Biochemist: The target is a LexA family protein from Parasutterella, possibly just one domain of it: MNLAERIKLVLNETGLNKSQFASKIKVTPATVAYWCSGRTKHLRGDYASRISRVFGYATFWLSEGQGPKMINQNESGFPLVSALDTERIPLIKIEDVEDKTKWKNDSFILTDLDMSSGSFAVEIKDSSMSPAFNIGDRVIFDPELTAAPGDYVIVKVRDETPVFRKLKVLGFSEDLKPVLEFVPLNNDFPSIQSDKLQTKILGVMTEHRRYRPSH

The starting minibinder is: MKYLSFRQVFNRLKARAESRGNYPAIQELLDAYDDDRFRRLEDEDPDDDERQDALAFLYRIAKRVFERR

The predicted pose of the binder on its target:
């Protein structure tokens, strides 16, 4: 199986067209079309790593057509974890959400949700959302989702560290613009109103994980 | 700050959707007008949950009308 055949197989198994596949790994559709053309037998290691990270295909199989096709496949060929079923989400510090140069690639969590490429997870570090969200819990956010009332969001307030809050609508101003409220679930913390402070929603919660306390 | 009433928001969103030919938004507003729950919110003093539900609905319509592109 040559490179063109391997890439076409990947496109078929992911169900993506060339443009969609290119978007997921941050290359142009023309680049994917070139791989499918049969004019090259070599896939650069950085491209193989991107495909592997996003979709779980083994880099050696992508590059050389040798070895197991999937990175989690055992010797009998049974998939341990399919890349088609999981996404790798960076686990980052909340203060670093806006600075991707600080995102360390050695911390991540896996989800079976379809997440945008900018998605991130944080660990809860304060009691502002207690008791529903406790210190040590992890929360996954997607910055490309449109926030709706009732969602839980990461919001930037002025130049301060972002905070995790519930989104509510207070009302509509005279110019027909919605006025938002970012509400802590813990009554000891103040709410934030979009007409009083500069705010920017950085992501919408898609998943909440609570861990059993250690003994 | 002074906020528009539910009726003011409803009427202005409907007018904006009509001016832009946003038929899905117009239809959602018309369906909500027929909902007994929404009519009660215009004429009664809703509790906090009813108020938030109405505001959430109007928020979703506003997003479609203003952010259509």
């Amino acid at each position: 199986m040559n490179l063109a055949e391997r890439i076409k197989l990947v496109l078929n198994e992911t169900g993506l067209n060339k443009s969609q596949f290119a978007s997921k790994i941050k290359v142009t559709p023309a680049t994917v079309a070139y791989w499918c053309s049969g004019r090259t037998k070599h896939l650069r290691g950085d491209y193989a790593s991107r495909i592997s990270r996003v979709f779980g295909y083994a880099t050696f199989w992508l590059s050389e057509g040798q070895g197991p096709k999937m990175i989690n496949q055992n010797e009998s060929g049974f998939p341990l974890v399919s890349a088609l079923d999981t996404e790798r989400i960076p686990l980052i510090k909340i203060e670093d959400v806006e600075d991707k140069t600080k995102w360390k690639n050695d911390s991540f969590i896996l989800t079976d949700l379809d997440m945008s490429s900018g998605s991130f997870a944080v660990e809860i570090k304060d009691s502002s959302m207690s008791p529903a969200f406790n210190i040590g819990d992890r929360v996954i956010f997607d910055p490309e989702l449109t926030a709706a009332p009732g969602d839980y969001v990461i919001v930037k307030v002025r130049d301060e560290t972002p905070v995790f809050r519930k989104l509510k609508v207070l009302g509509f101003s005279e110019d027909l613009k919605p006025v938002l409220e970012f509400v802590p679930l813990n009554n000891d913390f103040p709410s934030i109103q979009s007409d009083k402070l500069q705010t920017k929603i950085l992501g919408v919660m898609t998943e909440h994980r609570r861990y059993r306390p250690s003994h | 700050m002074k906020y528009l009433s539910f009726r003011q928001v409803f009427n202005r969103l409907k007018a904006r959707a009509e001016s832009r030919g946003n038929y899905p938004a117009i239809q959602e507003l018309l369906d909500a007008y027929d909902d007994d729950r929404f009519r009660r919110l215009e004429d009664e003093d809703p509790d906090d949950d009813e108020r938030q539900d109405a505001l959430a609905f109007l928020y979703r319509i506003a997003k479609r009308v203003f952010e259509r592109r």

Structural biologist: Every structure here is predicted, and every verdict on binding is computed from it rather than measured.

Biochemist: The first mutant changes the binder's L to V at position 4 and L to Y at position 55. How does it fare?

Structural biologist: It scores below the starting design, which remains the parent sequence. In the binder's opening loop, V4 keeps a backbone hydrogen bond to target F172 but loses S173 and L176. Y55, in helix 4, adds a hydrogen bond to the target's L170 backbone, yet binder Y3 and L13 lose contacts. The losses may outweigh the gain.

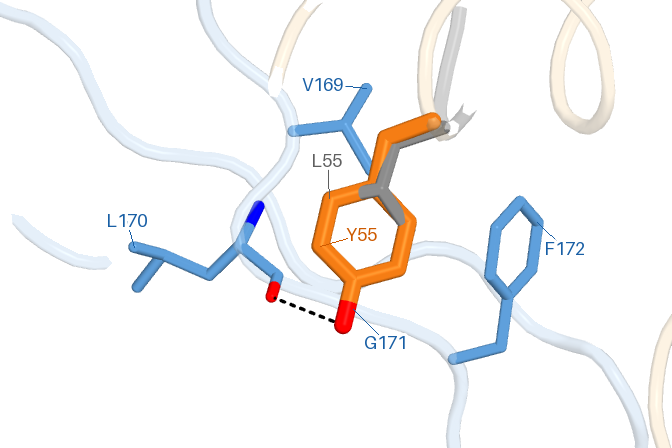
L to Y at position 55 near target V169, L170, G171 and F172, with the old side chain gray, the new one orange and target residues blue. Throughout, dashed lines are the polar contacts of just the one model drawn; only those that persist from model to model count as bonds in the text.

Biochemist: What about L to D at position 13 and K to H at position 63?

Structural biologist: That comes out behind in the prediction. H63, in helix 4, rests more closely against target T146, but in helix 1, D13 only grazes target L176, which leucine packed against. A charge probably suits that greasy neighbor poorly.

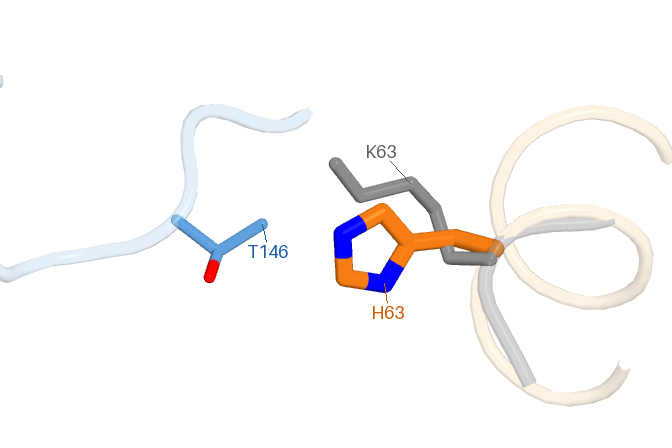
K to H at position 63 beside target T146, with the old binder overlaid on the new pose.

Biochemist: And V to L at position 9 with R to Y at position 12, both in helix 1?

Structural biologist: The pair is predicted to diminish binding. L9 still meets target F172, and Y12 keeps target L176 but loses arginine's hydrogen bond to the E174 backbone. Other binder contacts around F172 rearrange, so the larger leucine may disturb the packing.

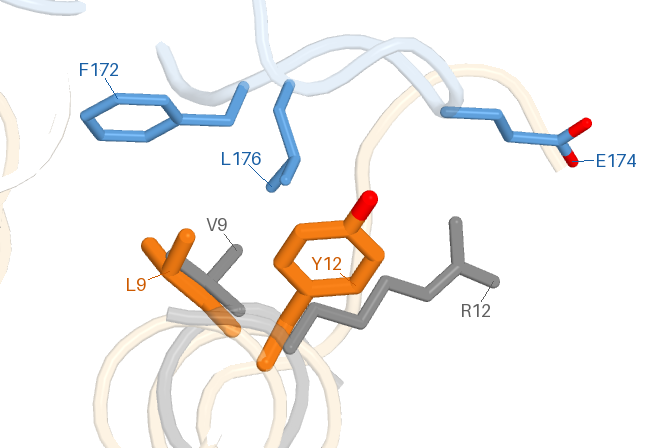
V to L at position 9 and R to Y at position 12, with target F172, E174 and L176.

Biochemist: In helix 4, A to K at position 56 and Y to F at position 59?

Structural biologist: The score is about level, so the parent sequence stays. K56 lies against target P149 as alanine did. F59 loses target L180 but keeps P149, V169 and P178, suggesting that tyrosine's hydroxyl is dispensable.

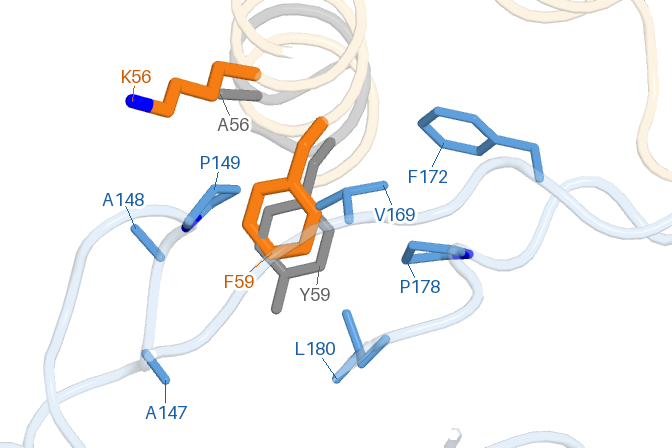
A to K at position 56 and Y to F at position 59, near target P149, V169, P178 and L180.

Biochemist: Y to F at position 3, with Y to L at position 59?

Structural biologist: Essentially a tie, and neither is kept. In the opening loop, F3 loses target F172 but still covers L170, G171 and V179. L59 retains only target P149 and P178, so a smaller hydrophobic group seems sufficient there.

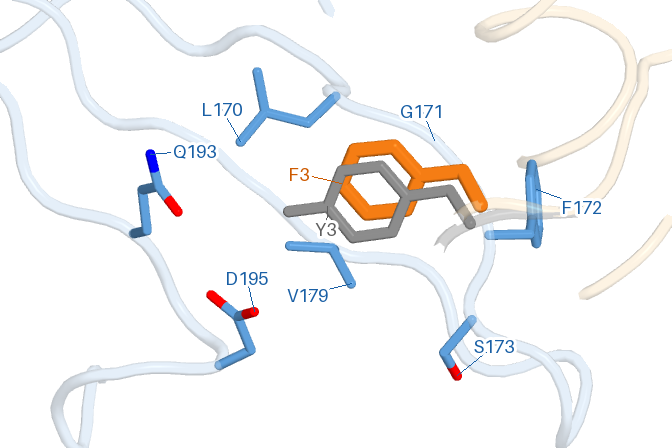
Y to F at position 3, near target L170, G171, F172 and V179.

Biochemist: A to Y at position 62 and K to Q at position 63?

Structural biologist: This mutant comes out ahead in the prediction and becomes the parent sequence. Both helix 4 residues previously only brushed the target. Now Y62 packs against target F172 and P178, while Q63 meets T146 and hydrogen-bonds to the A147 backbone. Either could account for the gain, which comes despite binder L13 loosening from target L176.

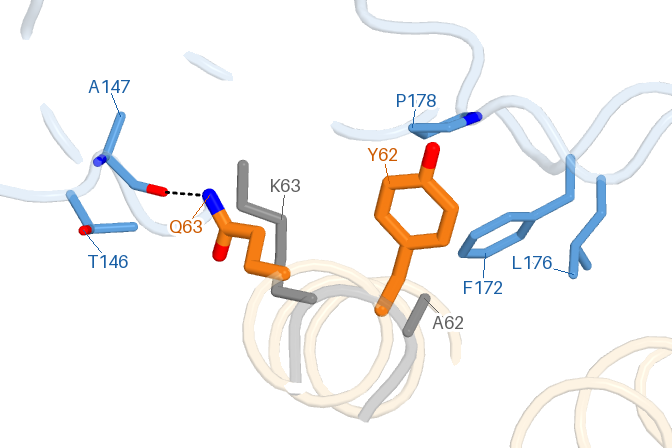
A to Y at position 62 and K to Q at position 63, with target T146, A147, F172 and P178.

Biochemist: On that background, L to K at position 13 and F to V at position 66?

Structural biologist: It scores far below the parent sequence. K13 merely skims target L176, as leucine did. In helix 4, V66 loses phenylalanine's hold on L176, and binder L4 lets go of it too. Uncovering that hydrophobic side chain is a plausible cause.

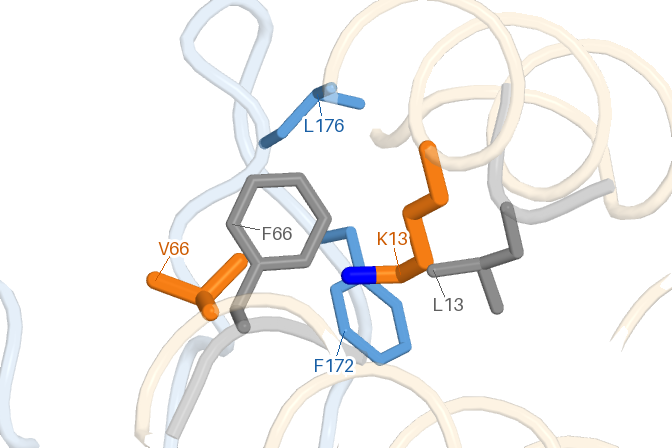
L to K at position 13 and F to V at position 66, near target F172 and L176.

Biochemist: K to R at position 2 and L to R at position 58?

Structural biologist: Predicted binding drops sharply. In the opening loop, R2 loses lysine's faint contacts. R58, in helix 4, still touches target F172, but I suspect a charged group fits that spot badly. Binder Q63 also loses its packing against target T146.

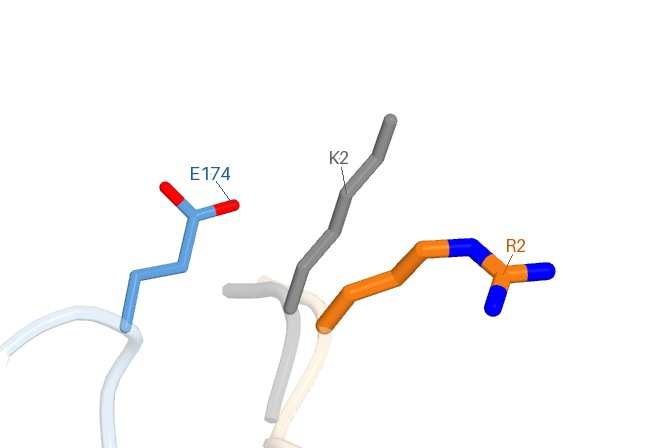
K to R at position 2, near target E174.

Biochemist: Q to L at position 52 and L to V at position 58?

Structural biologist: That is greatly inferior by the score. L52, in helix 4, grazes target K168 and V169 as glutamine did, and V58 still reaches target F172. The contacts don't explain so large a fall.

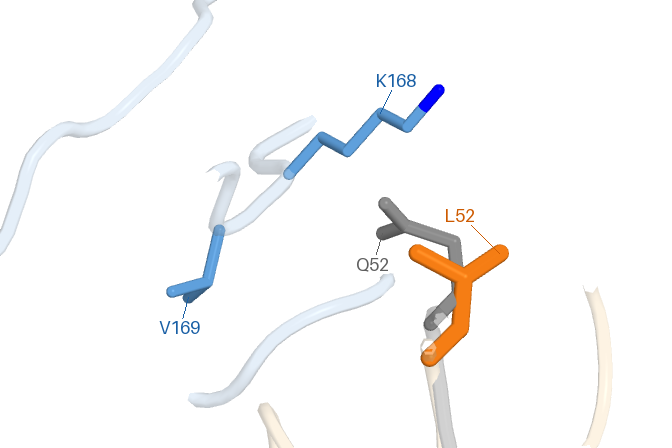
Q to L at position 52, beside target K168 and V169.

Biochemist: M to Y at position 1 and Q to M at position 52?

Structural biologist: The prediction hardly moves, and the parent sequence stands. At the binder's tip, Y1 trades packing against target D195 for a glancing touch on E174, while M52 makes no lasting contact. Both positions look peripheral.

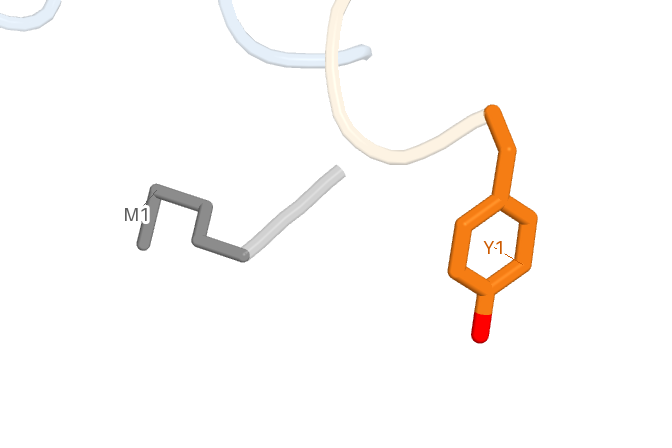
M to Y at position 1, with the old binder overlaid on the new pose and no target residue close enough to draw.

Biochemist: R to H at position 12 and L to E at position 13?

Structural biologist: This one scores below the parent sequence. H12 keeps target L176 but loses the hydrogen bond to E174, and E13 only skims target F172. Again, a charge at position 13 may be unwelcome.

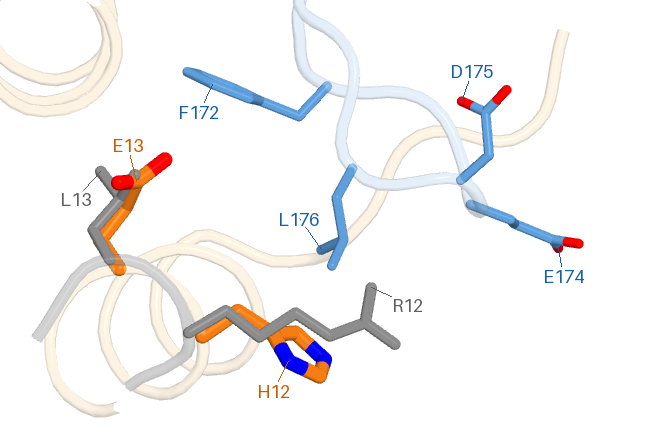
R to H at position 12 and L to E at position 13, with target F172, E174 and L176.

Biochemist: L to M at position 4 and R to K at position 51?

Structural biologist: It scores about the same and isn't adopted. Flexible, hydrophobic M4 preserves leucine's contacts and adds packing against target F172. K51, in helix 4, gives up arginine's hydrogen bond to the target's L170 backbone, with no evident net cost.

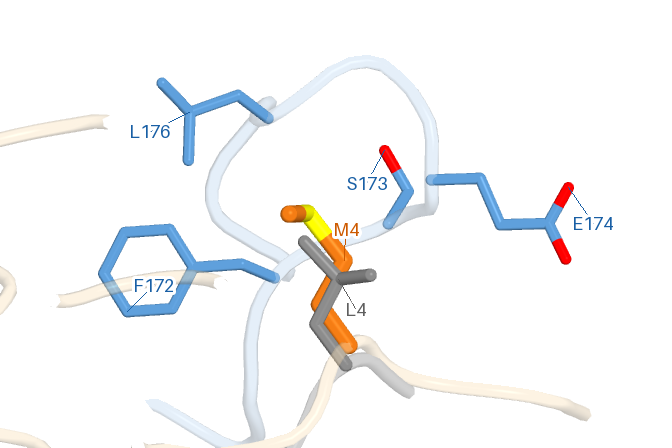
L to M at position 4, along target F172, S173, E174 and L176.

Biochemist: Y to E at position 3 and Q to G at position 63?

Structural biologist: Together they are predicted to diminish binding. E3 scarcely reaches the largely nonpolar target patch that tyrosine covered, and G63 loses both target T146 and the hydrogen bond to A147. Either loss could matter.

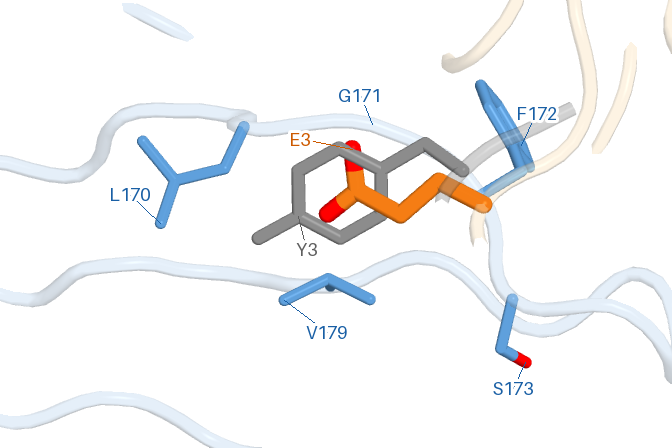
Y to E at position 3, near target L170, G171, F172 and V179.

Biochemist: R to K at position 12 and F to M at position 66?

Structural biologist: They score roughly even with the parent sequence, which stays. K12 keeps target L176 without the E174 hydrogen bond. M66 only brushes L176, but binder L13 moves back against it, perhaps compensating.

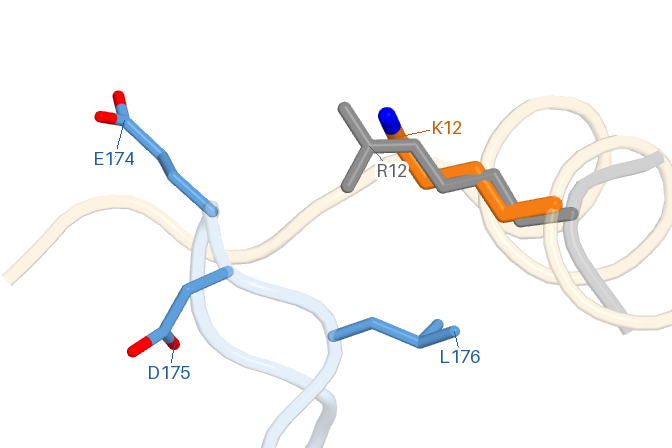
R to K at position 12, beside target E174, D175 and L176.

Biochemist: L to F at position 4 and Y to F at position 62?

Structural biologist: The mutant is inferior by the score. F62 keeps tyrosine's contacts with target F172 and P178, whereas F4 loses target S173, and binder R12 loses its hydrogen bond. A rigid ring may fit position 4 poorly, though the missing hydroxyl at 62 could also count.

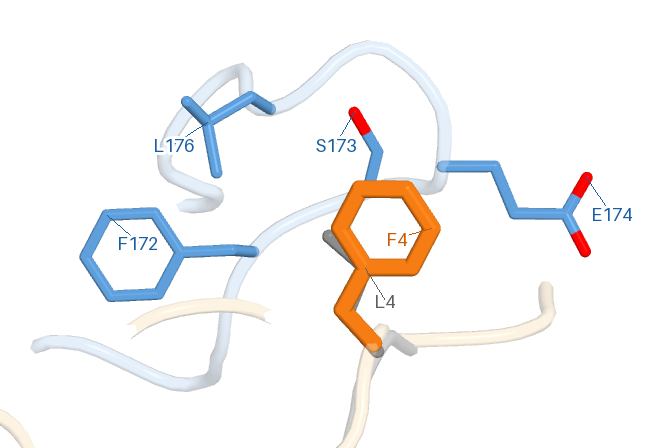
L to F at position 4, along target F172, S173, E174 and L176.

Biochemist: Y to K at position 3 and L to A at position 58?

Structural biologist: It falls behind in the prediction. K3 loses target G171 while keeping L170, F172 and V179, and A58 still touches F172. Both substitutions presumably offer less nonpolar surface to bury.

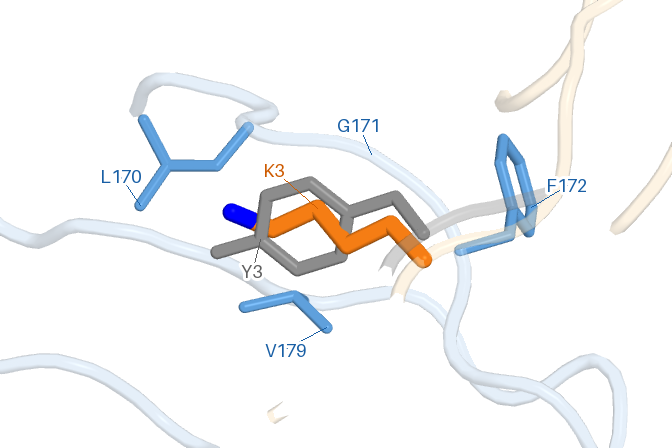
Y to K at position 3, near target L170, G171, F172 and V179.

Biochemist: L to R at position 4 and Q to F at position 63?

Structural biologist: The score is below that of the parent sequence. R4 gains a hydrogen bond to the target's E174 backbone but leaves S173 and L176, and binder R12 loses its own bond to E174. F63 rests on target T146, but its ring cannot replace glutamine's hydrogen bond to A147.

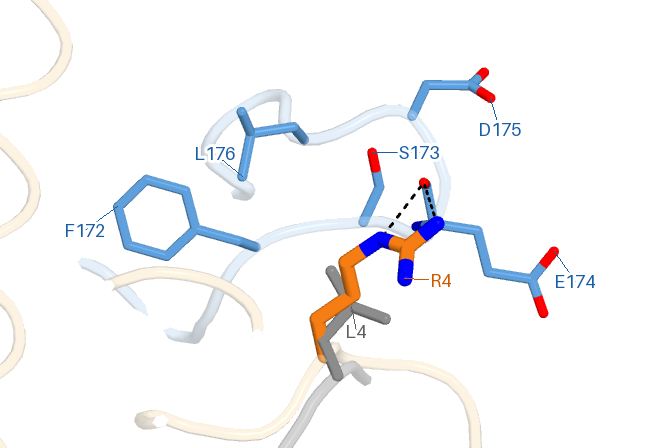
L to R at position 4, near target F172, S173, E174 and L176.

Biochemist: R to M at position 12 and Y to L at position 59?

Structural biologist: These are predicted to boost binding, and both are kept. M12 gives up the hydrogen bond to target E174 but stays against L176, which binder L13 rejoins. L59 keeps target P149 and P178 while losing V169 and L180. A more hydrophobic setting for L176 may help. L59 appeared in an earlier tie, but with different companions, so neither substitution can take sole credit.

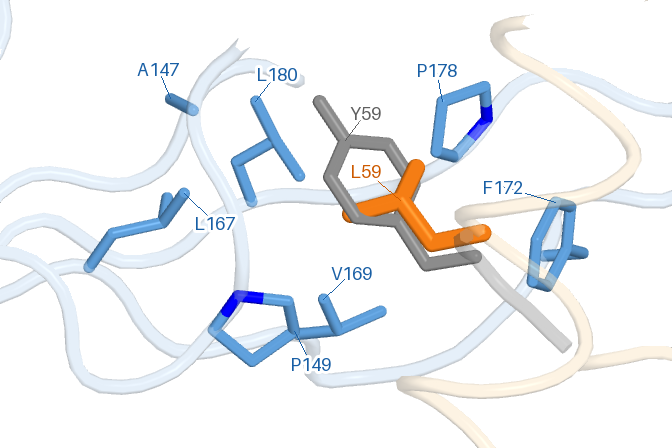
Y to L at position 59, near target P149, V169, P178 and L180.

Biochemist: Which design is best overall?

Structural biologist: That one, with M12, L59, Y62 and Q63. It scores above the start, and its interface is predicted with confidence: MKYLSFRQVFNMLKARAESRGNYPAIQELLDAYDDDRFRRLEDEDPDDDERQDALAFLLRIYQRVFERR

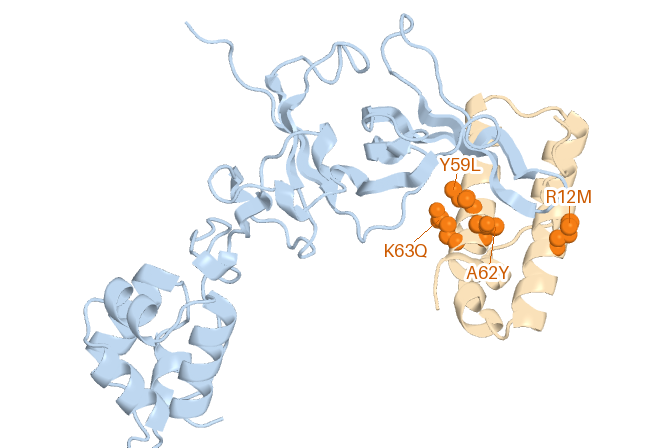
The final complex, with the target pale blue, the binder pale orange and side chains that differ from the start as orange spheres.

Biochemist: So what does this target want from a binder?

Structural biologist: The predictions favor hydrophobic cover over its F172, L176, P149 and P178, though paired substitutions make each preference an inference. In the binder's opening loop, they favor an aromatic at position 3 and leucine or methionine at 4, whose backbone bonds to target F172. Binder V9, L55, L58 and Y62 surround F172, while M12, L13 and F66 cover L176. Position 59 accepts leucine or an aromatic against the target's prolines, and glutamine at 63 supplies a hydrogen bond to the target's A147 backbone.

The predictions disfavor mutants with charges at binder positions 3, 4, 13 or 58, smaller side chains at 58, or valine at 66. Extra hydrogen bonds alone do not ensure a better score, especially when nonpolar packing is lost.